Editing a minibinder against an actinomycete metal-binding domain

The target was a mycothiol-dependent maleylpyruvate isomerase metal-binding domain-containing protein from Actinomycetes. Its binding site combined helices and loops, with aromatic side chains lying among several arginines. All structures and outcomes described here are a model's predictions, plausible but untested by experiment.

Target sequence: MDITAWANAIEESGHRLAEAAETAGPLTEVPACPGWQVRDLLLHTGGVHRWAREFVSGRTVPLELPEAHDIADDIPTDSELPEWLRVGCTALVASVRSAPHDLRCWTFLRASSPLAHWARRQAHETTVHRVDAEAAAGKVGPVEPALAADGIDELLDCFAVRSQRMRLESPHTLHVSATDTGSDWTVLISNGRPVVRRGGPDGAADTTLRGTAHELYLALWNRAPLWPLHVAGDATVVEAWPRLLHVRWN

Starting sequence of the 68-residue binder: SMANEIFNEVVGDSGMNEKELRAYLREAVKEKHREEGGEVTEEFLEQLEKDIDFTFEMDEKLFKFYGF

Backbone model:
């Protein structure tokens, strides 16, 4: 995906997030984020968008991470929160679209450029939380195949490789294959840091997990169960996935 | 910082533990600094250690912040 596609994803996911939040109501619990209500989700996501926009505007040094309690004395009311999110999301999208391609700013993940880093990270931050809001509203809509494949790639290549929990005593090769996009990844899980490579295994994988990019995206981000997916080989790592890589806020 | 940029490029590829990765960063940043015409002074080395420490602190904070 390019900057334009990530900016479009932030915009679309932000609109769907706010709409689902309005449908669910501010006090509804967020299934994937235990202890959160929809108002917490809106406050978190709107804070993250405003934090990210500082860097897209050229900030080169880290800024304090936003937390619900740190957005403190000017917190919007429950009824104001969906529009407060929309305003911040629209401002972020405008900043991403207008930023120079040679933007210099602080980053924390591997990416092709600083602007690509922020656009990609905010596309998936917004999309995962759009799914969370839609689950709270009672119906999760589809994630576009290209966006879903990019979100799987970010999860594996940028986050799984940093996990302190993804460890197995014996080496295990997991092949993840998106049947609709043709994207695949090979994850080596051992007693050390996981190693992730784009593409299929050099030999036989111990496990192959197959699904559409949308199905894999939700399952691997802990937003849906993995058991409905097609598993070839040793299913143990698939059954253990929520323990090996656990993605929830709070 | 140069340490942060190199860390982000290599952390997913290496399998190195933290001690090995810190040692790698020290040498990689010094080499790049020399390539750019810089002198490896005591002040540079002091700042390099601070930059490496900060890189690891922020990596841990951001990992947790994004739900992991």

The binder initially met the target through its first helix, third helix and C-terminal tail. The target surface included Trp51, Pro62, the loop from Trp106 to Arg110, Phe159, Arg162 and the stretch from Leu245 to Trp249. Every edit below was made in the binder, on the best design so far.

The first mutant combined p.Gly15Asp and p.Leu62Met, and predicted affinity rose. In the third helix, Met62 kept leucine's contacts with target Trp51, Trp106 and Phe108 but left target Leu65. Loop residue Asp15 came just within reach of target Arg193, where glycine had made no lasting contact. Flexible methionine suits aromatic surroundings and aspartate complements arginine, so either could have helped. Both were kept.

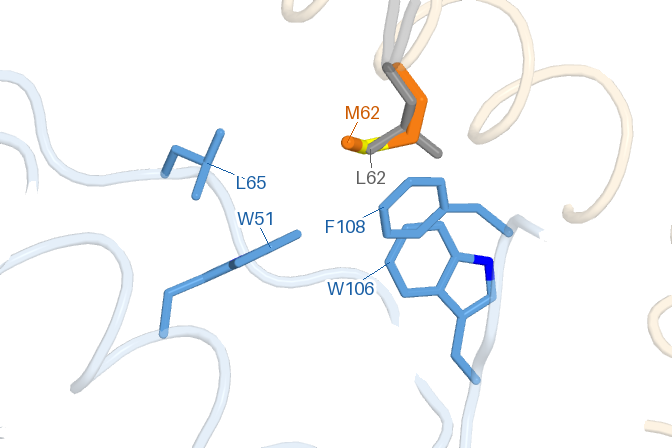
The p.Leu62Met edit beside target Trp51, Leu65, Trp106 and Phe108, with the old side chain gray, the new one orange and target residues blue. Dashes in these pictures mark polar contacts in a single prediction; the text goes by what most predictions agree on, which may be fewer bonds.

With p.Phe7Val and p.Phe54Tyr, the modelled interaction became much weaker. Val7, in the first helix, lost phenylalanine's marginal contact with target Arg162. Tyr54, in the third, stayed against target Val61 and Pro62 but lost Trp106. The added hydroxyl may have suited this nonpolar patch poorly, or shrinking residue 7 may have loosened the binder's fold. Neither edit was retained.

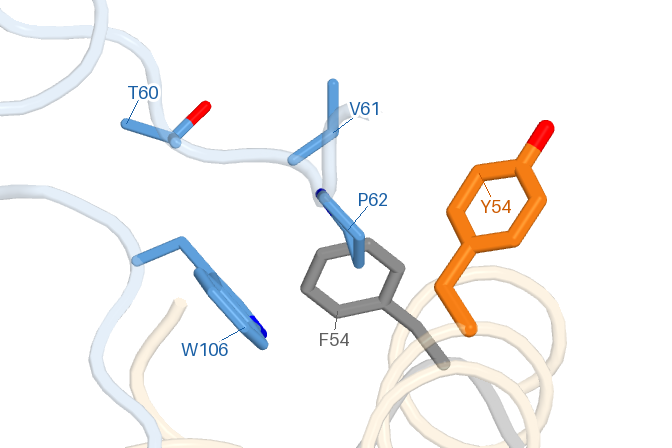
Binder p.Phe54Tyr with target Thr60, Val61, Pro62 and Trp106.

A mutant carrying p.Glu9Asn and p.Asp59Asn outperformed the best design so far in silico. Residue 9, in the first helix, remained on the fringe of target Arg110. In the third helix, the salt bridge from Asp59 to target Arg162 became a hydrogen bond from Asn59, and binder Phe63 gained contact with target Leu109. A neutral amide is cheaper to bury than a carboxylate, which may have mattered, though the edits were not separated. Both went forward.

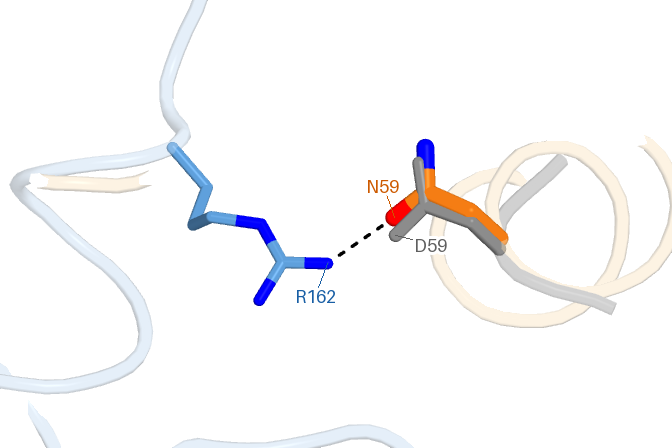
Binder p.Asp59Asn with target Arg162.

The edit p.Arg26Lys left predicted affinity about the same. It preserved a positive charge in the second helix, where neither side chain engaged the target, and it was not adopted.

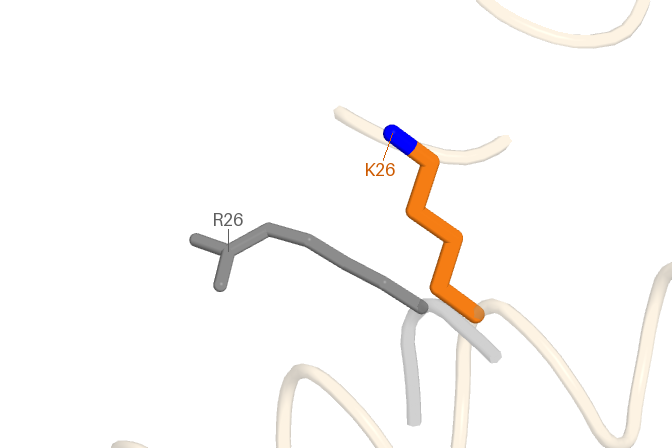
Binder p.Arg26Lys, with no target residue near enough to draw.

Introducing p.Phe54Leu produced a better predicted binder. Phenylalanine had rested against target Val61 and Pro62, whereas leucine met only Pro62. Because this edit came alone, the gain belonged to it, despite the narrower contact. A compact nonpolar side chain perhaps fitted beside the proline more easily than an aromatic ring. Leu54 was carried forward.

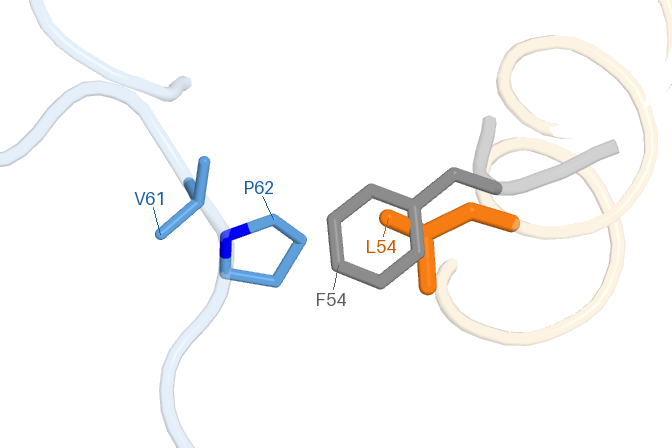
Binder p.Phe54Leu with target Val61 and Pro62.

Together, p.Glu5Asp and p.Met58Ile sent predicted affinity sharply down. In the first helix, Glu5 had formed a salt bridge with target Arg104; the shorter aspartate lost it and only grazed target Thr107. Ile58 kept methionine's contacts with target Pro62 and Trp106, although a side chain branched so near the backbone is less adaptable within a helix. Either change could have been responsible, and both were dropped.

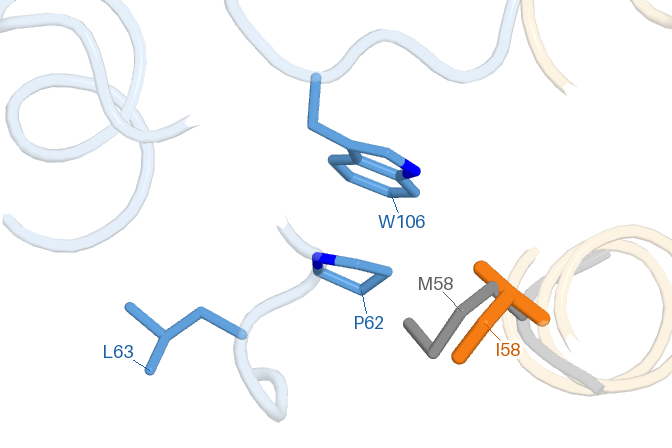
Binder p.Met58Ile with target Pro62, Leu63 and Trp106.

The mutant with p.Ser1Phe and p.Tyr66Phe underperformed in silico. At the N-terminus, Phe1 lost serine's faint contact with target Thr60. At the end of the third helix, Phe66 still lay against target Phe108, Phe159, Val247 and Trp249, but without a hydroxyl it could not hydrogen-bond to target Arg121. Binder Gly67 also lost its backbone bond to target Arg248. The hydroxyl may have helped position the tail. Ser1 and Tyr66 stayed.

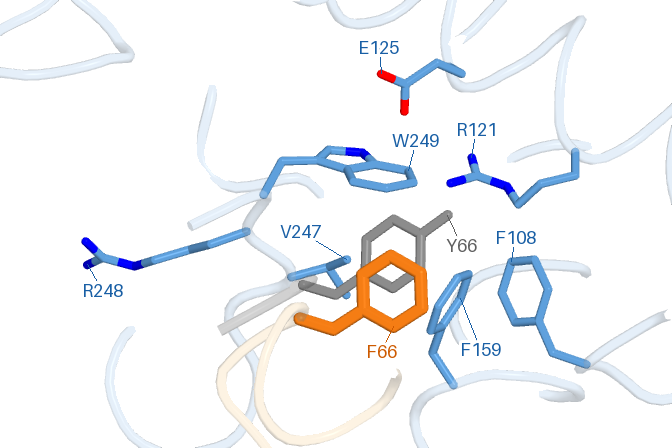
Binder p.Tyr66Phe with target Phe108, Arg121, Glu125, Phe159 and Val247 to Trp249.

For p.His33Leu, the modelled interaction was essentially unchanged. This second-helix position was clear of the target with either side chain. Binder Val11 lost a backbone hydrogen bond to target Arg193 at no evident cost. His33 remained.

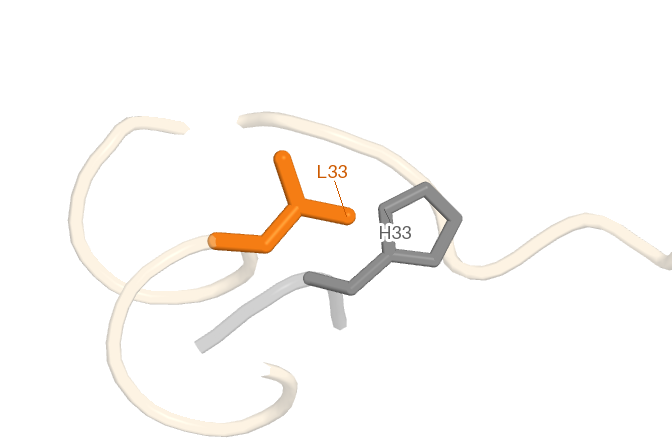
Binder p.His33Leu, with no target residue in drawing range.

Pairing p.Val11Asp with p.Lys64Leu gave a far poorer predicted binder. Val11, in the first helix, had leaned on target Arg162 and bonded through its backbone to Arg193; aspartate held neither, despite their opposite charge. Leu64, in the third helix, lost lysine's backbone hydrogen bond to target Asn250. Arginine has a nonpolar stem as well as a charged tip, and valine may have suited that stem. The pair was discarded with the blame unresolved.

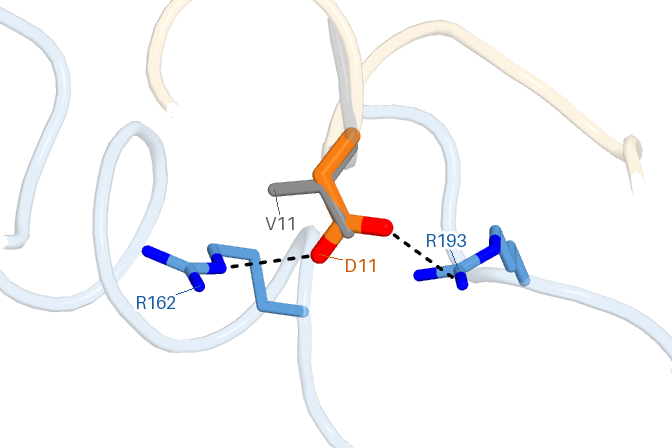
Binder p.Val11Asp with target Arg162 and Arg193.

The edits p.Asn8Phe and p.Lys61Met were expected to hurt binding greatly. From the first helix, Asn8 had hydrogen-bonded to both the backbone and side chain of target Thr107. Phenylalanine covered the same loop but could not make those bonds. Met61, in the third helix, still touched target Glu64 but gave up lysine's salt bridge. Both edits replaced matched polar interactions with plain contact, a likely reason for the decline, and neither was kept.

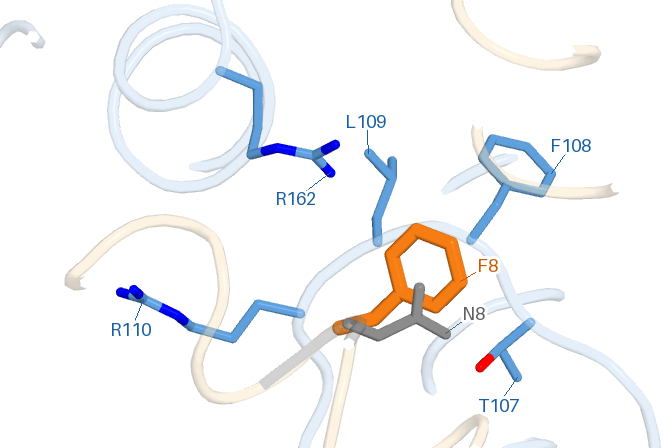
Binder p.Asn8Phe with target Thr107, Phe108, Leu109, Arg110 and Arg162.

Predicted affinity fell with p.Asn4Gly and p.Phe68Arg. Gly4 lost the first helix's hydrogen bond from Asn4 to the backbone of target Thr107. The terminal Phe68 had nestled among target Phe159, Ser163, Leu245 and Val247, whereas arginine only brushed target Gln164 and Arg165. A charged group probably suited that largely nonpolar pocket badly, though glycine could also have destabilized the helix. The best design so far stood.

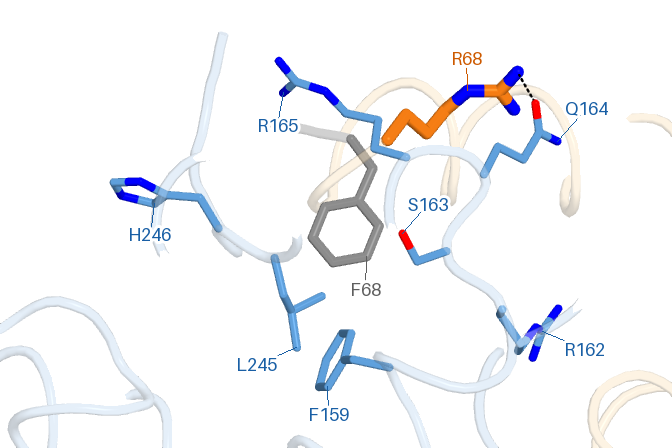
Binder p.Phe68Arg with target Phe159, Arg162 to Arg165, Leu245 and His246.

The combination of p.Asn9Gln and p.Gly67Glu underperformed by a wide margin in silico. Gln9 gained a hydrogen bond to the backbone of target Ala111. In the tail, Glu67 kept glycine's backbone bond to target Arg248 and added salt bridges to Arg165 and Arg248. However, binder Met62 came away from target Trp51, Leu65 and Trp106. The new polar contacts may have come at the price of shifting the third helix. Both edits were set aside.

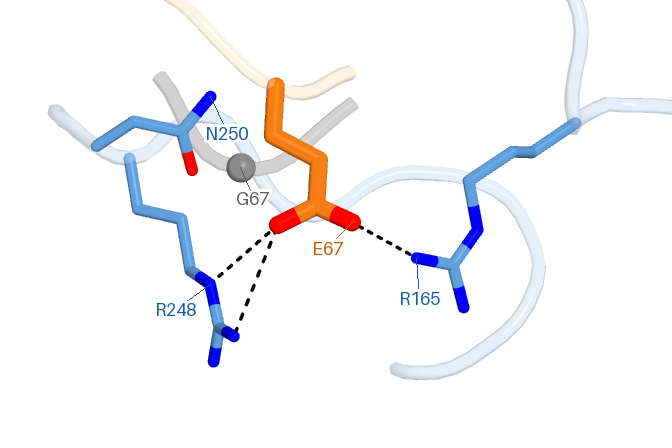
Binder p.Gly67Glu with target Arg165, Arg248 and Asn250.

With p.Asn9Leu and p.Glu36Leu, the modelled interaction grew stronger. Leu9 skimmed target Arg110 much as asparagine had, and second-helix residue 36 remained away from the target. Elsewhere, binder Asn59 gained a hydrogen bond to the backbone of target Phe108, while Met58 left target Trp106. The edited residues' contacts did not explain the gain, though leucine's preference for helices might have steadied the fold. Both edits were retained.

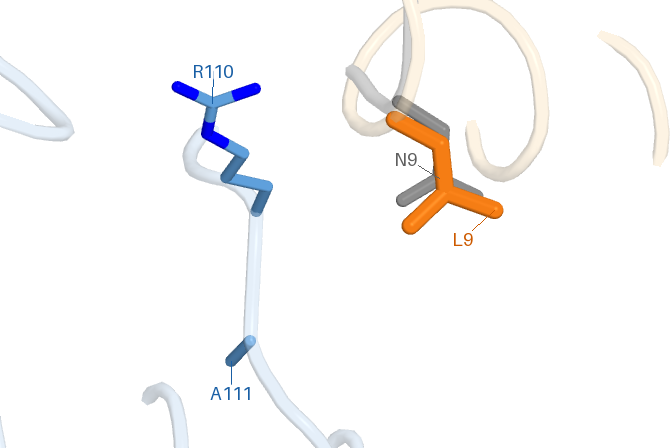
Binder p.Asn9Leu with target Arg110 and Ala111.

A mutant bearing p.Asn4Thr and p.Phe65Leu was a much poorer predicted binder. Thr4 lacked asparagine's hydrogen bond to the backbone of target Thr107. In the third helix, Phe65 had touched target His44, Leu65 and Trp249; leucine reached only Trp249 among these, though backbone bonding to target Asn250 persisted. Lost reach at either position could have contributed, and the mutant was abandoned.

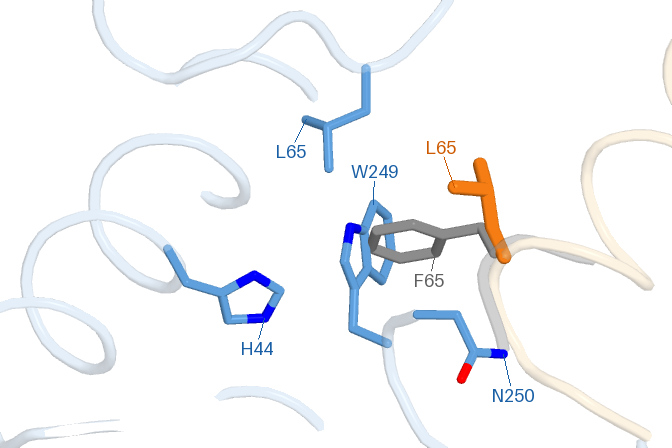
Binder p.Phe65Leu with target His44, Leu65, Trp249 and Asn250.

When p.Leu9Asn accompanied p.Phe65Ile, predicted affinity dropped steeply. Asn9 bonded to the backbone of target Ala111. Ile65 maintained contact with target Leu65 and Trp249 but, like leucine, missed His44, and binder Asn59 again lost its bond to target Phe108. Since asparagine at position 9 had been tolerated earlier, the missing aromatic ring was the likelier main cause. Neither edit was adopted.

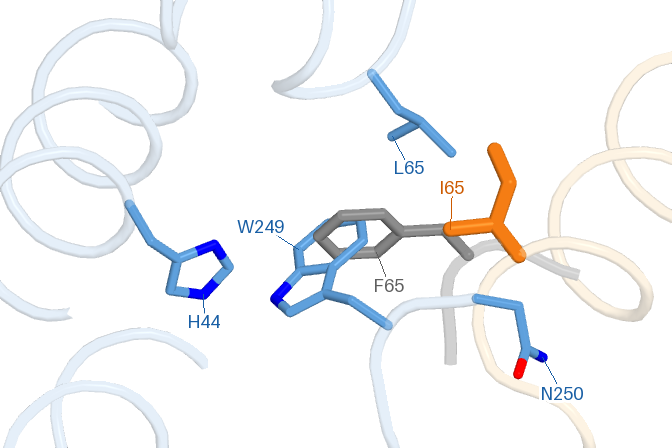
Binder p.Phe65Ile with target His44, Leu65, Trp249 and Asn250.

The edits p.Asn4Thr and p.Phe68Ala made the modelled interaction far weaker. Thr4 again failed to bond to target Thr107. Alanine, with only a methyl group, lost all of phenylalanine's contacts with target Phe159, Arg162, Ser163, Leu245 and Val247. Alongside the arginine result, this suggested that the pocket needed a large hydrophobic occupant, although both mutants had also lost Asn4. These edits were rejected.

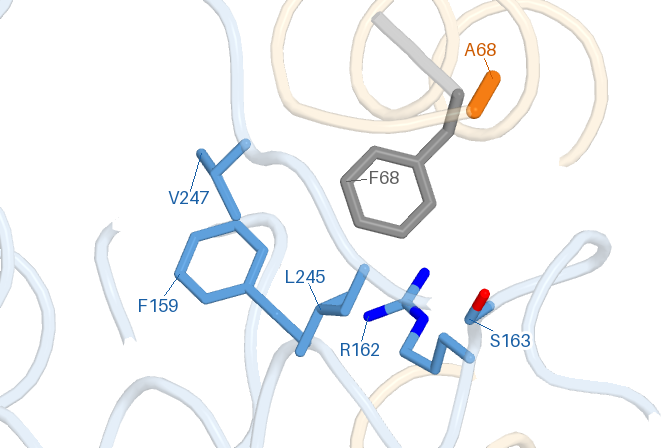
Binder p.Phe68Ala with target Phe159, Arg162, Ser163, Leu245 and Val247.

The best design overall carried p.Glu9Leu, p.Gly15Asp, p.Glu36Leu, p.Phe54Leu, p.Asp59Asn and p.Leu62Met. It was a far better predicted binder than the start, with a confidently modelled interface in which Asp15 formed a salt bridge with target Arg193.

Final sequence: SMANEIFNLVVGDSDMNEKELRAYLREAVKEKHRELGGEVTEEFLEQLEKDIDLTFEMNEKMFKFYGF

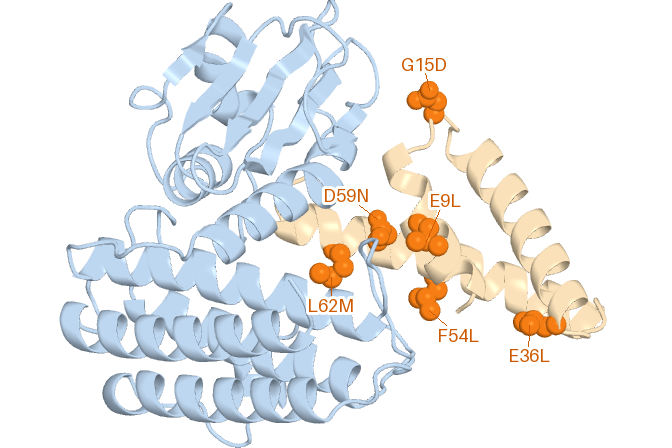
The whole final complex, with the target pale blue, the binder pale orange and side chains that differ from the start as orange spheres.

For this target, the predictions favored a hydrophobic third helix and tail. Binder Met62 lay among target Trp51, Trp106 and Phe108, and Phe63 against target Leu109, Phe159 and Arg162. Aromatic rings appeared preferable at binder position 65, reaching target His44, and position 68, beside target Leu245 and Val247. Tyrosine at 66 offered both a ring and a hydroxyl for target Arg121. Leucine at 54, against target Pro62, was the only improvement traced to a single edit.

Around that core, the predictions favored designs with asparagines at binder positions 4, 8 and 59 to bond with target Thr107, Phe108 and Arg162, valine at 11, aspartate at 15, lysine at 61 opposite target Glu64, and glycine at 67. These preferences rested on paired edits and were less certain. The changes to avoid appeared to be shrinking the terminal aromatics, replacing hydrogen-bonding side chains at the interface with nonpolar ones, and adding acids merely because an arginine was near, since even new salt bridges did not ensure higher predicted affinity.